# Fitting a nanobody to the strands of YqfC

How does a binder grip a surface where greasy side chains, charges and backbone hydrogen-bonding groups lie side by side? It must cover the first without stranding the others, which give up water when buried. That is the problem posed by our target, sporulation protein YqfC from Eubacterium.

Target sequence: MKVNIDSVLRNLDLPSDVVEYFPKISIISNLRLLIENHKGIKLYTEKEIIVKCKKFNIEISGSELFIREITDEYIYIFGIVENIKYSMWE

Starting nanobody: QVKLEESGGGLVQAGRSLRLSCAASEHLSSLYLMGWFRQAPGKERESVAVIIIDSGSTSYADSVKGRFTISRDNAKKTLYLQMNSLKPEDTAVYYCAATRSERGSGMSWGQGTQVTVSS

The two are predicted to dock like this:
């Protein structure tokens, strides 16, 4: 009988409540971003959109950026994406 | 650039309600996204409530869900924020913002209106 130490440590590091609210980014090419489980918008310009998340911000840089759709669950961003950067709170 | 002018801010006791108004210089149907943002002292600006004008889709900050409602009156070219059950944490300058099109346009911002919630 063997215990998978990596599996146990992974479960201890990511409790189910964190996984359930974890922000998720889905990307199609450099043209479409879907961000799930967001905490709102911090900055919105055609060259930069900053999306607030629980533990970090997602900074999207590019051109002709706009929010195609926004609900409480997701933000769908269109445009030409050049950089995606995670930045810490503050 | 669309001109936006906020009104309705002020000092209000916690638990009470306040309604903010944002008058636009043009019909709202020519705008794409509108919303309310706020900035408390020493904090960065954050979205409170946003609406996509064409679809009517809305998004609220977690801290205001169930208490705040974004709405509009097209005849008056006005966006509203109904703020119920106000808390001291809601104290901030509230800004109205809008874009003209879904592609490549920047945000136009109002001058802001102060909301202060006393306990």
């Amino acid at each position: 009988m063997k215990v998978n130490i990596d599996s146990v440590l992974r479960n201890l590091d990511l409790p189910s409540d964190v996984v359930e609210y974890f922000p998720k980014i889905s990307i199609i090419s450099n043209l479409r971003l879907l961000i799930e489980n967001h905490k709102g918008i911090k900055l919105y310009t055609e060259k930069e959109i900053i999306v607030k998340c629980k533990k970090f911000n997602i900074e999207i840089s590019g051109s002709e950026l706009f929010i195609r759709e926004i609900t409480d669950e997701y933000i769908y961003i269109f445009g030409i994406v050049e950089n995606i950067k995670y930045s810490m709170w503050e | 650039q669309v001109k936006l002018e906020e009104s309705g801010g002020g000092l209000v006791q916690a638990g009470r309600s306040l309604r903010l108004s944002c008058a636009a210089s043009e019909h709202l149907s020519s705008l794409y996204l509108m919303g309310w943002f706020r900035q408390a002292p020493g904090k960065e600006r954050e979205s409170v409530a946003v609406i996509i004008i064409d679809s009517g889709s809305t998004s609220y900050a977690d801290s205001v869900k169930g208490r705040f409602t974004i709405s509009r009156d097209n005849a008056k070219k006005t966006l509203y924020l109904q703020m119920n059950s106000l808390k001291p944490e809601d104290t901030a300058v509230y800004y109205c913002a809008a874009t003209r099109s879904e592609r490549g346009s920047g945000m136009s911002w109002g001058q802001g209106t102060q909301v202060t919630v006393s306990s």

All structures and binding effects here are model predictions, and experiments might show otherwise. Numbering runs sequentially along each chain, rather than by an antibody scheme. Mutations are always in the binder, and each mutant is compared with the parent sequence, the best design so far.

## 1. Y32E and E102W

Should this pair bind worse than the parent sequence? Yes, the prediction is worse. In the parent, CDR1's Y32 hydrogen-bonds to the backbone of target I67 and R68, while CDR3's E102 rests against target F66. The mutant has no reliable placement, and we cannot separate the two mutations.

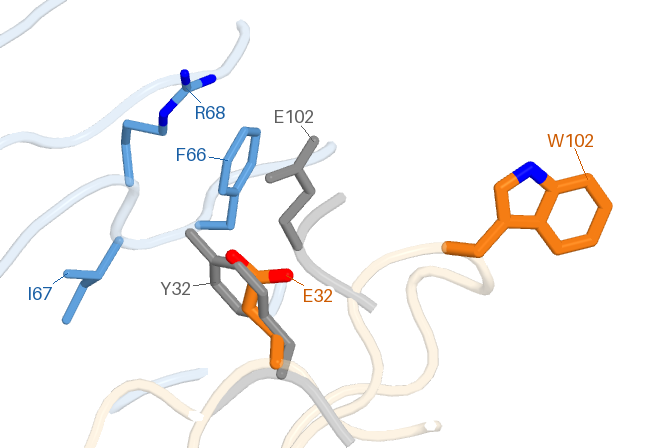
Y32E and E102W near target F66, I67 and R68, with old side chains gray, new ones orange and target residues blue. Dashes in these pictures mark polar contacts in a single prediction; the text counts only contacts that most of the models share.

## 2. S59G and S105T

How would we describe their impact on binding? Negative, by prediction. CDR2's S59 sits against target I70 and T71 and hydrogen-bonds to D72 and the T71 backbone; CDR3's S105 only grazes target E46. Losing the hydroxyl at 59 is a plausible cost, but the mutant's pose is uncertain and either mutation could matter.

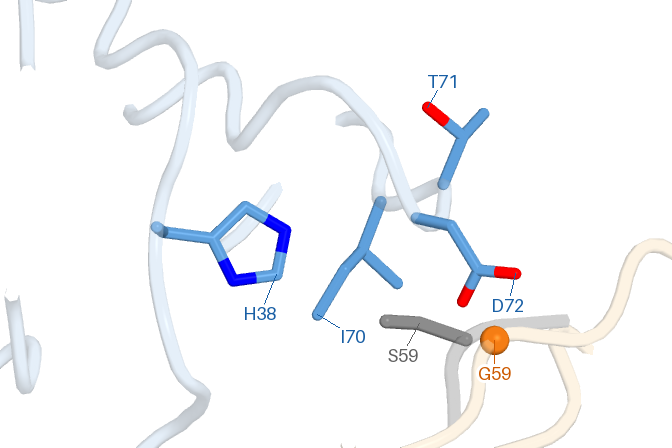
S59G near target I70, T71 and D72.

## 3. G106N

Which way does G106N shift affinity? Neither; predicted affinity is about unchanged. This CDR3 glycine hardly reaches target E46, whereas asparagine hydrogen-bonds to its backbone. The bond may merely replace one with water. We keep the parent.

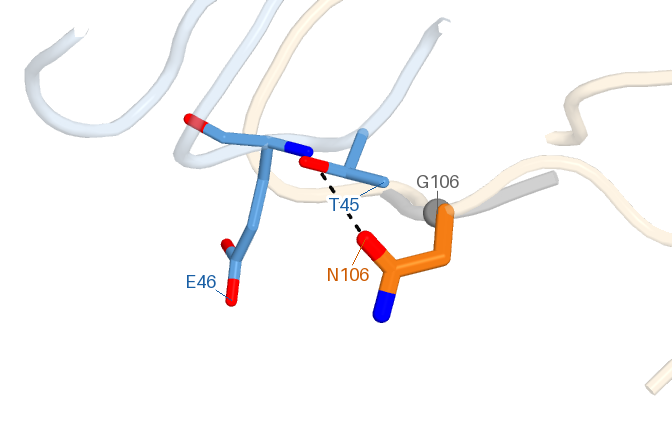
G106N near target T45 and E46.

## 4. M107Y

Does M107Y weaken binding? Yes, it is predicted to. CDR3's M107 lies against target Y44, and the tyrosine mutant finds no dependable pose. A flexible methionine may fit where a rigid ring cannot.

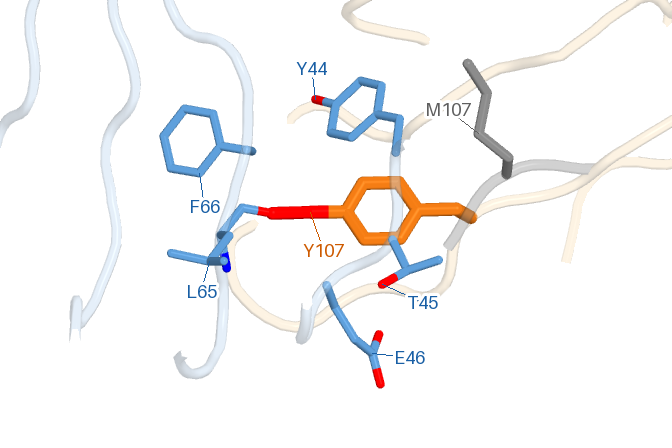
M107Y near target Y44, L65 and F66.

## 5. S57P

What does S57P do to binding? It impairs modelled binding. CDR2's S57 hydrogen-bonds to target E69. Proline has no donor and restricts the backbone, either of which could explain why this mutant cannot be placed with confidence.

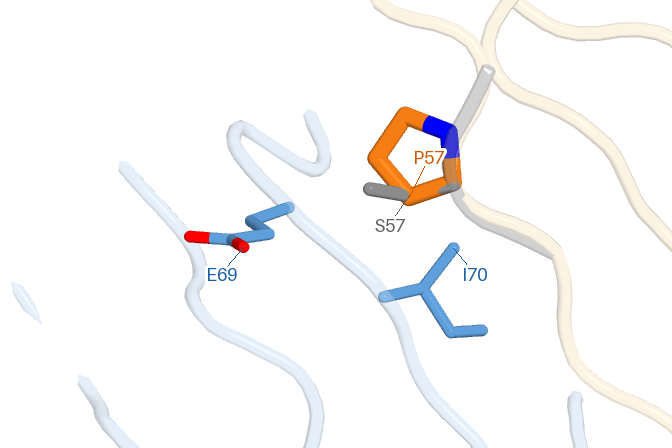
S57P near target E69 and I70.

## 6. S59L and M107D

Would we expect this mutant to bind worse than the parent? Yes, it is predicted to. Leucine cannot make serine's hydrogen bonds to target T71 and D72, and aspartate puts a charge where methionine met target Y44. Both look unsuitable, though no clear pose emerges to tell us more.

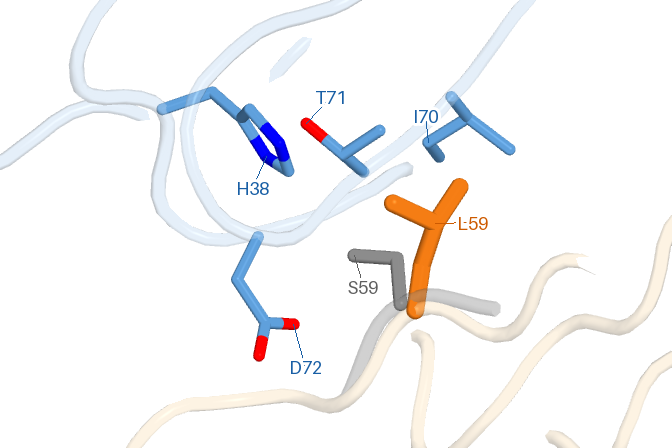
S59L near target I70, T71 and D72.

## 7. S101G and G104P

What is the likely impact of this CDR3 pair? Positive in the prediction, and it becomes the parent sequence. Position 101 has no lasting target contact before or after. G104 only skims target E46, but proline nestles against E46, E64 and F66. Its ring may add surface and stiffen the loop, although glycine at 101 could contribute too.

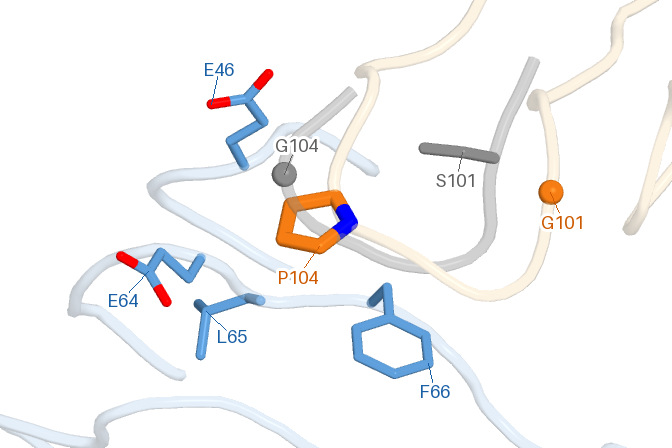
G104P and S101G, with target E46, E64, L65 and F66.

## 8. E102P

In which direction does E102P move affinity? Downward, the prediction says. Glutamate here now just brushes target F66 and R68, while proline settles against F66. However, binder Y32 loses its side-chain contacts with target R68, and framework F37 leaves target I41. These losses may outweigh the gain.

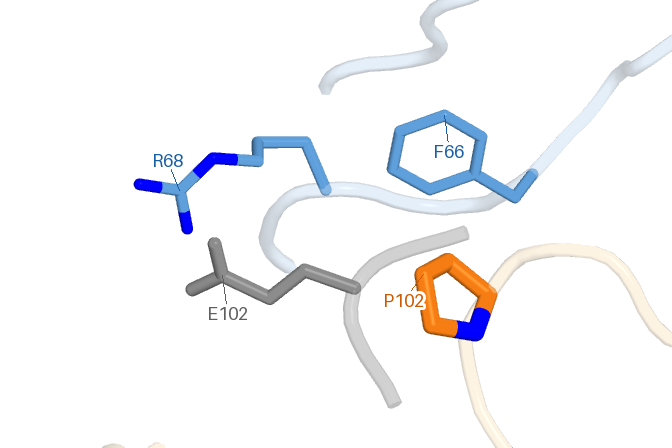
E102P near target F66 and R68.

## 9. R100E and E102P

Does this CDR3 pair weaken binding? No, it strengthens predicted binding, and both mutations carry forward. P102 again meets target F66, and now its backbone hydrogen-bonds to target Y44. Binder Y32 leaves target R68 and joins L33 against Y44.

Since E102P alone does worse, R100E makes the difference in this setting. Yet neither residue at 100 steadily touches the target, so its effect is presumably indirect, perhaps through loop shape.

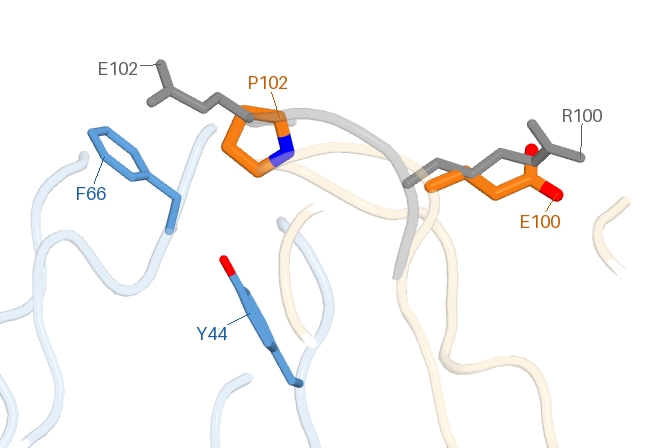
E102P and R100E, with target Y44 and F66.

## 10. R103M and P104S

What do these mutations do to binding? They severely impair it in the prediction. The parent's R103 lies along target E64 and F66 and hydrogen-bonds to the E64 backbone. P104 now covers target Y44 and T45, with a backbone bond to E46. Removing both the charged group and the ring leaves no trustworthy pose, and their shares are unknown.

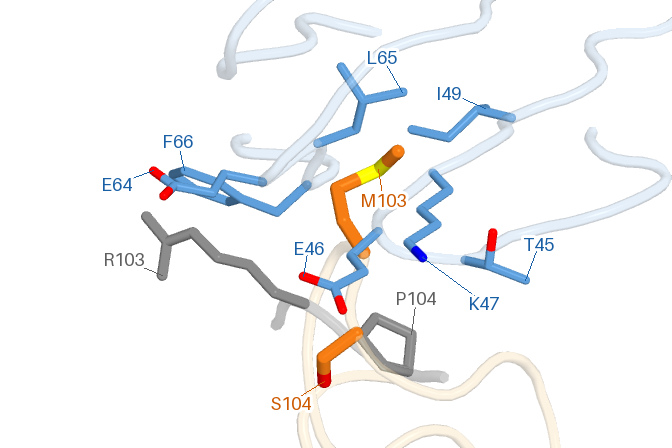
R103M and P104S near target T45, E46, E64 and F66.

## 11. T58H

Should T58H bind worse than the parent? No, it is predicted to bind better, and becomes the parent sequence. CDR2's T58 only skirts target I70, T71 and D72. H58 makes a backbone-to-backbone hydrogen bond with I70, and binder I52 now reaches target I67. Since the new bond uses main-chain atoms, histidine may help by reseating the loop.

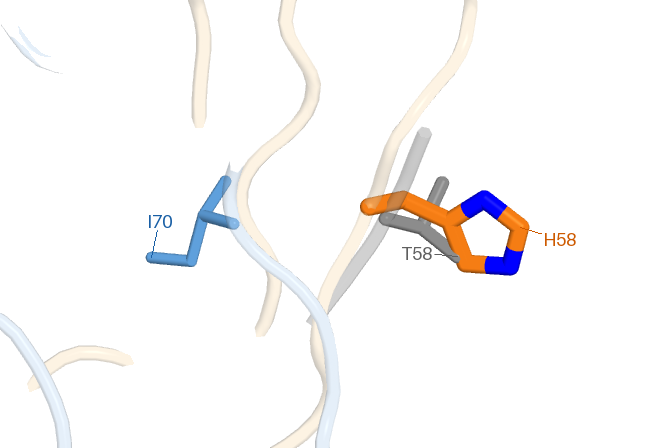
T58H beside target I70.

## 12. P104R

How would we describe the impact of P104R? Strongly negative, by prediction. Arginine might seem a natural partner for target E46, but it scarcely reaches it. Proline's contacts with target Y44 and T45 and its backbone bond to E46 vanish, as does binder P102's bond to Y44. Shape seems to matter more here than charge.

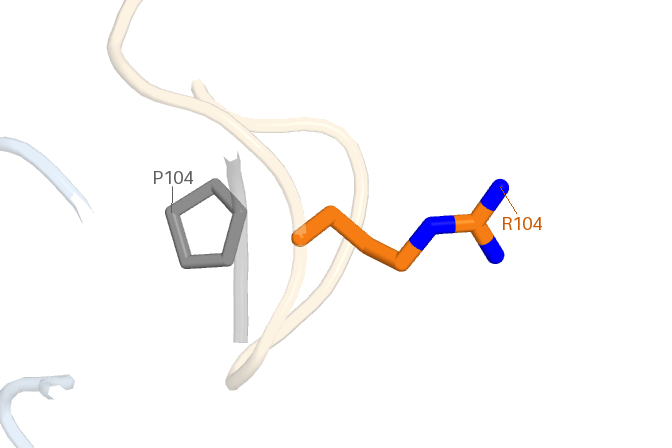
P104R, with no target residue close enough to draw.

## 13. Y32R

Which way does Y32R shift affinity? Predicted affinity drops. Tyrosine leans on target Y44 and hydrogen-bonds to the I67 backbone; arginine touches Y44 and F66 but lacks that bond. Binder R103 gains salt bridges to target E46 and E64, yet P102 loses its hold on Y44 and F66, apparently a poor exchange.

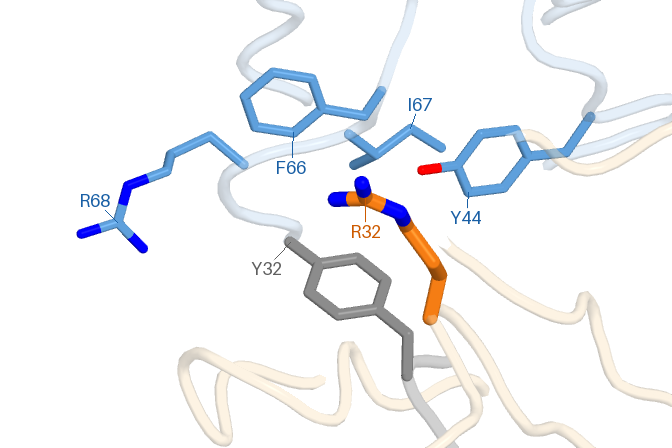
Y32R near target Y44, F66, I67 and R68.

## 14. L33K

Does L33K weaken binding? Yes, greatly, in the prediction. CDR1's L33 presses against target Y44, and the lysine mutant has no convincing pose. Burying a charge in this nonpolar contact is probably costly.

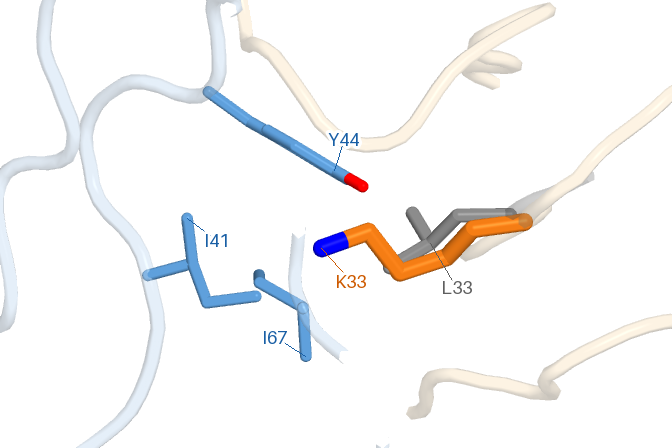
L33K near target I41, Y44 and I67.

## 15. I52P and R103Y

What does this pair do to binding? It sharply impairs computed binding. CDR2's I52 spans target I67, E69 and I70, while R103 holds target E64 and F66. Proline may distort one loop and tyrosine may misfit the other, but without a settled pose we cannot apportion the loss.

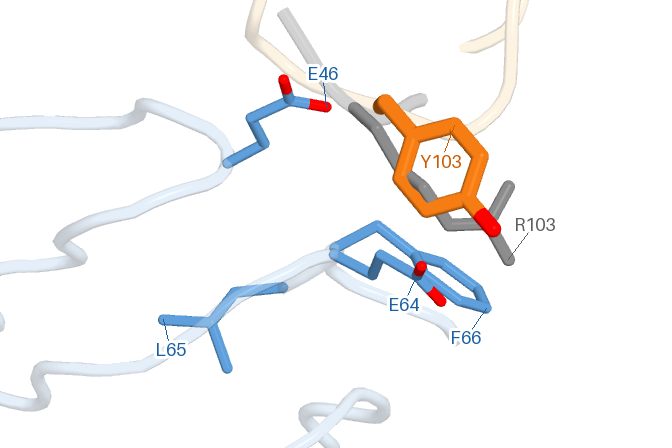
R103Y near target E46, E64 and F66.

## 16. I52N and S59A

Would we expect worse binding from this pair? Yes, the prediction is far worse. N52 keeps contact with target E69 and hydrogen-bonds to the I70 backbone, but gives up isoleucine's nonpolar fit with I67 and I70. A59 still touches target I70 and T71, without serine's hydrogen bonds. Binder S57 and H58 also lose their bonds to I70. New framework contacts with target I41 and K52 apparently cannot compensate.

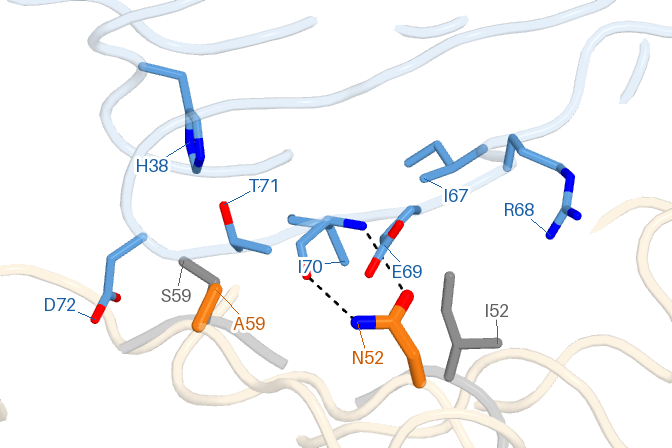
S59A and I52N along target I67 through D72.

## 17. P104N and G106Y

What impact should these mutations have? A strongly negative one, by prediction. N104 retains the backbone bond to target E46 but loses proline's fit against Y44 and T45. Y106, despite its bulk, only grazes target T45, much as glycine does. The missing proline is a likely cost, though tyrosine may contribute.

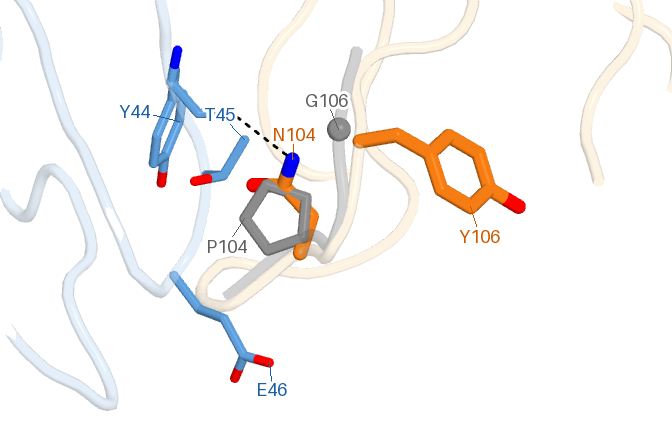
P104N and G106Y near target Y44, T45 and E46.

## 18. Y32H

In which direction does Y32H move affinity? Downward, in the prediction. Histidine keeps tyrosine's contact with target Y44 and bond to the I67 backbone, adding a hydrogen bond to Y44 and contacts with F66 and I67. These gains do not explain the result. As with Y32R, binder P102 loses its bond to Y44, so tyrosine may suit the neighboring CDR3 better.

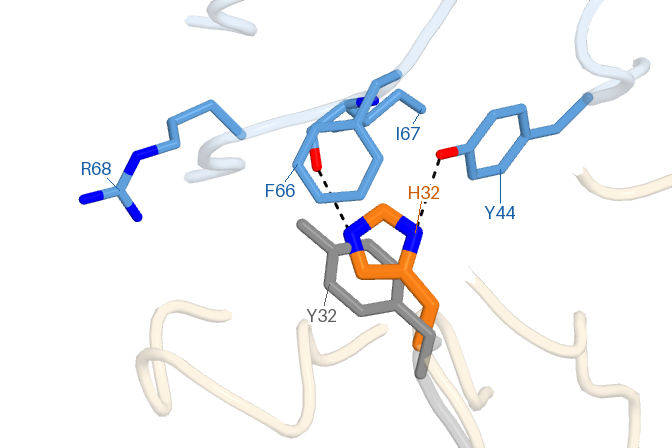
Y32H near target Y44, F66, I67 and R68.

## What does this target want?

The best design is mutant 11, carrying T58H, R100E, S101G, E102P and G104P. It is predicted to bind far better than the start, with moderate confidence in its interface.

Final sequence: QVKLEESGGGLVQAGRSLRLSCAASEHLSSLYLMGWFRQAPGKERESVAVIIIDSGSHSYADSVKGRFTISRDNAKKTLYLQMNSLKPEDTAVYYCAATEGPRPSGMSWGQGTQVTVSS

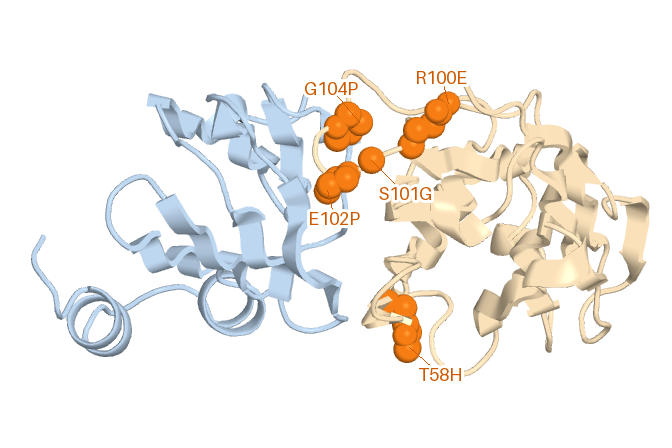
The final complex, with the target pale blue, the binder pale orange and side chains that differ from the start as orange spheres.

The predictions favor surrounding target Y44 and F66 with uncharged, well-fitting binder side chains: tyrosine at 32, leucine at 33, flexible methionine at 107 and proline at 104. Proline at 102 is favored only together with glutamate at 100, while R103 lies along target E64 and F66.

Along target I67 to D72, they favor nonpolar isoleucine at binder 52, small hydroxyl-bearing serines at 57 and 59, and histidine at 58, whose backbone pairs with I70. Framework E44, D62 and K65 supply modelled salt bridges to target K42 and K52, K39, and D72 respectively, though no mutant tests them.

The predictions argue against new charges beside target Y44, proline at 57, and replacing the proline at 104. They also discourage trading a snug fit for extra hydrogen bonds or salt bridges, which do not by themselves ensure a better design.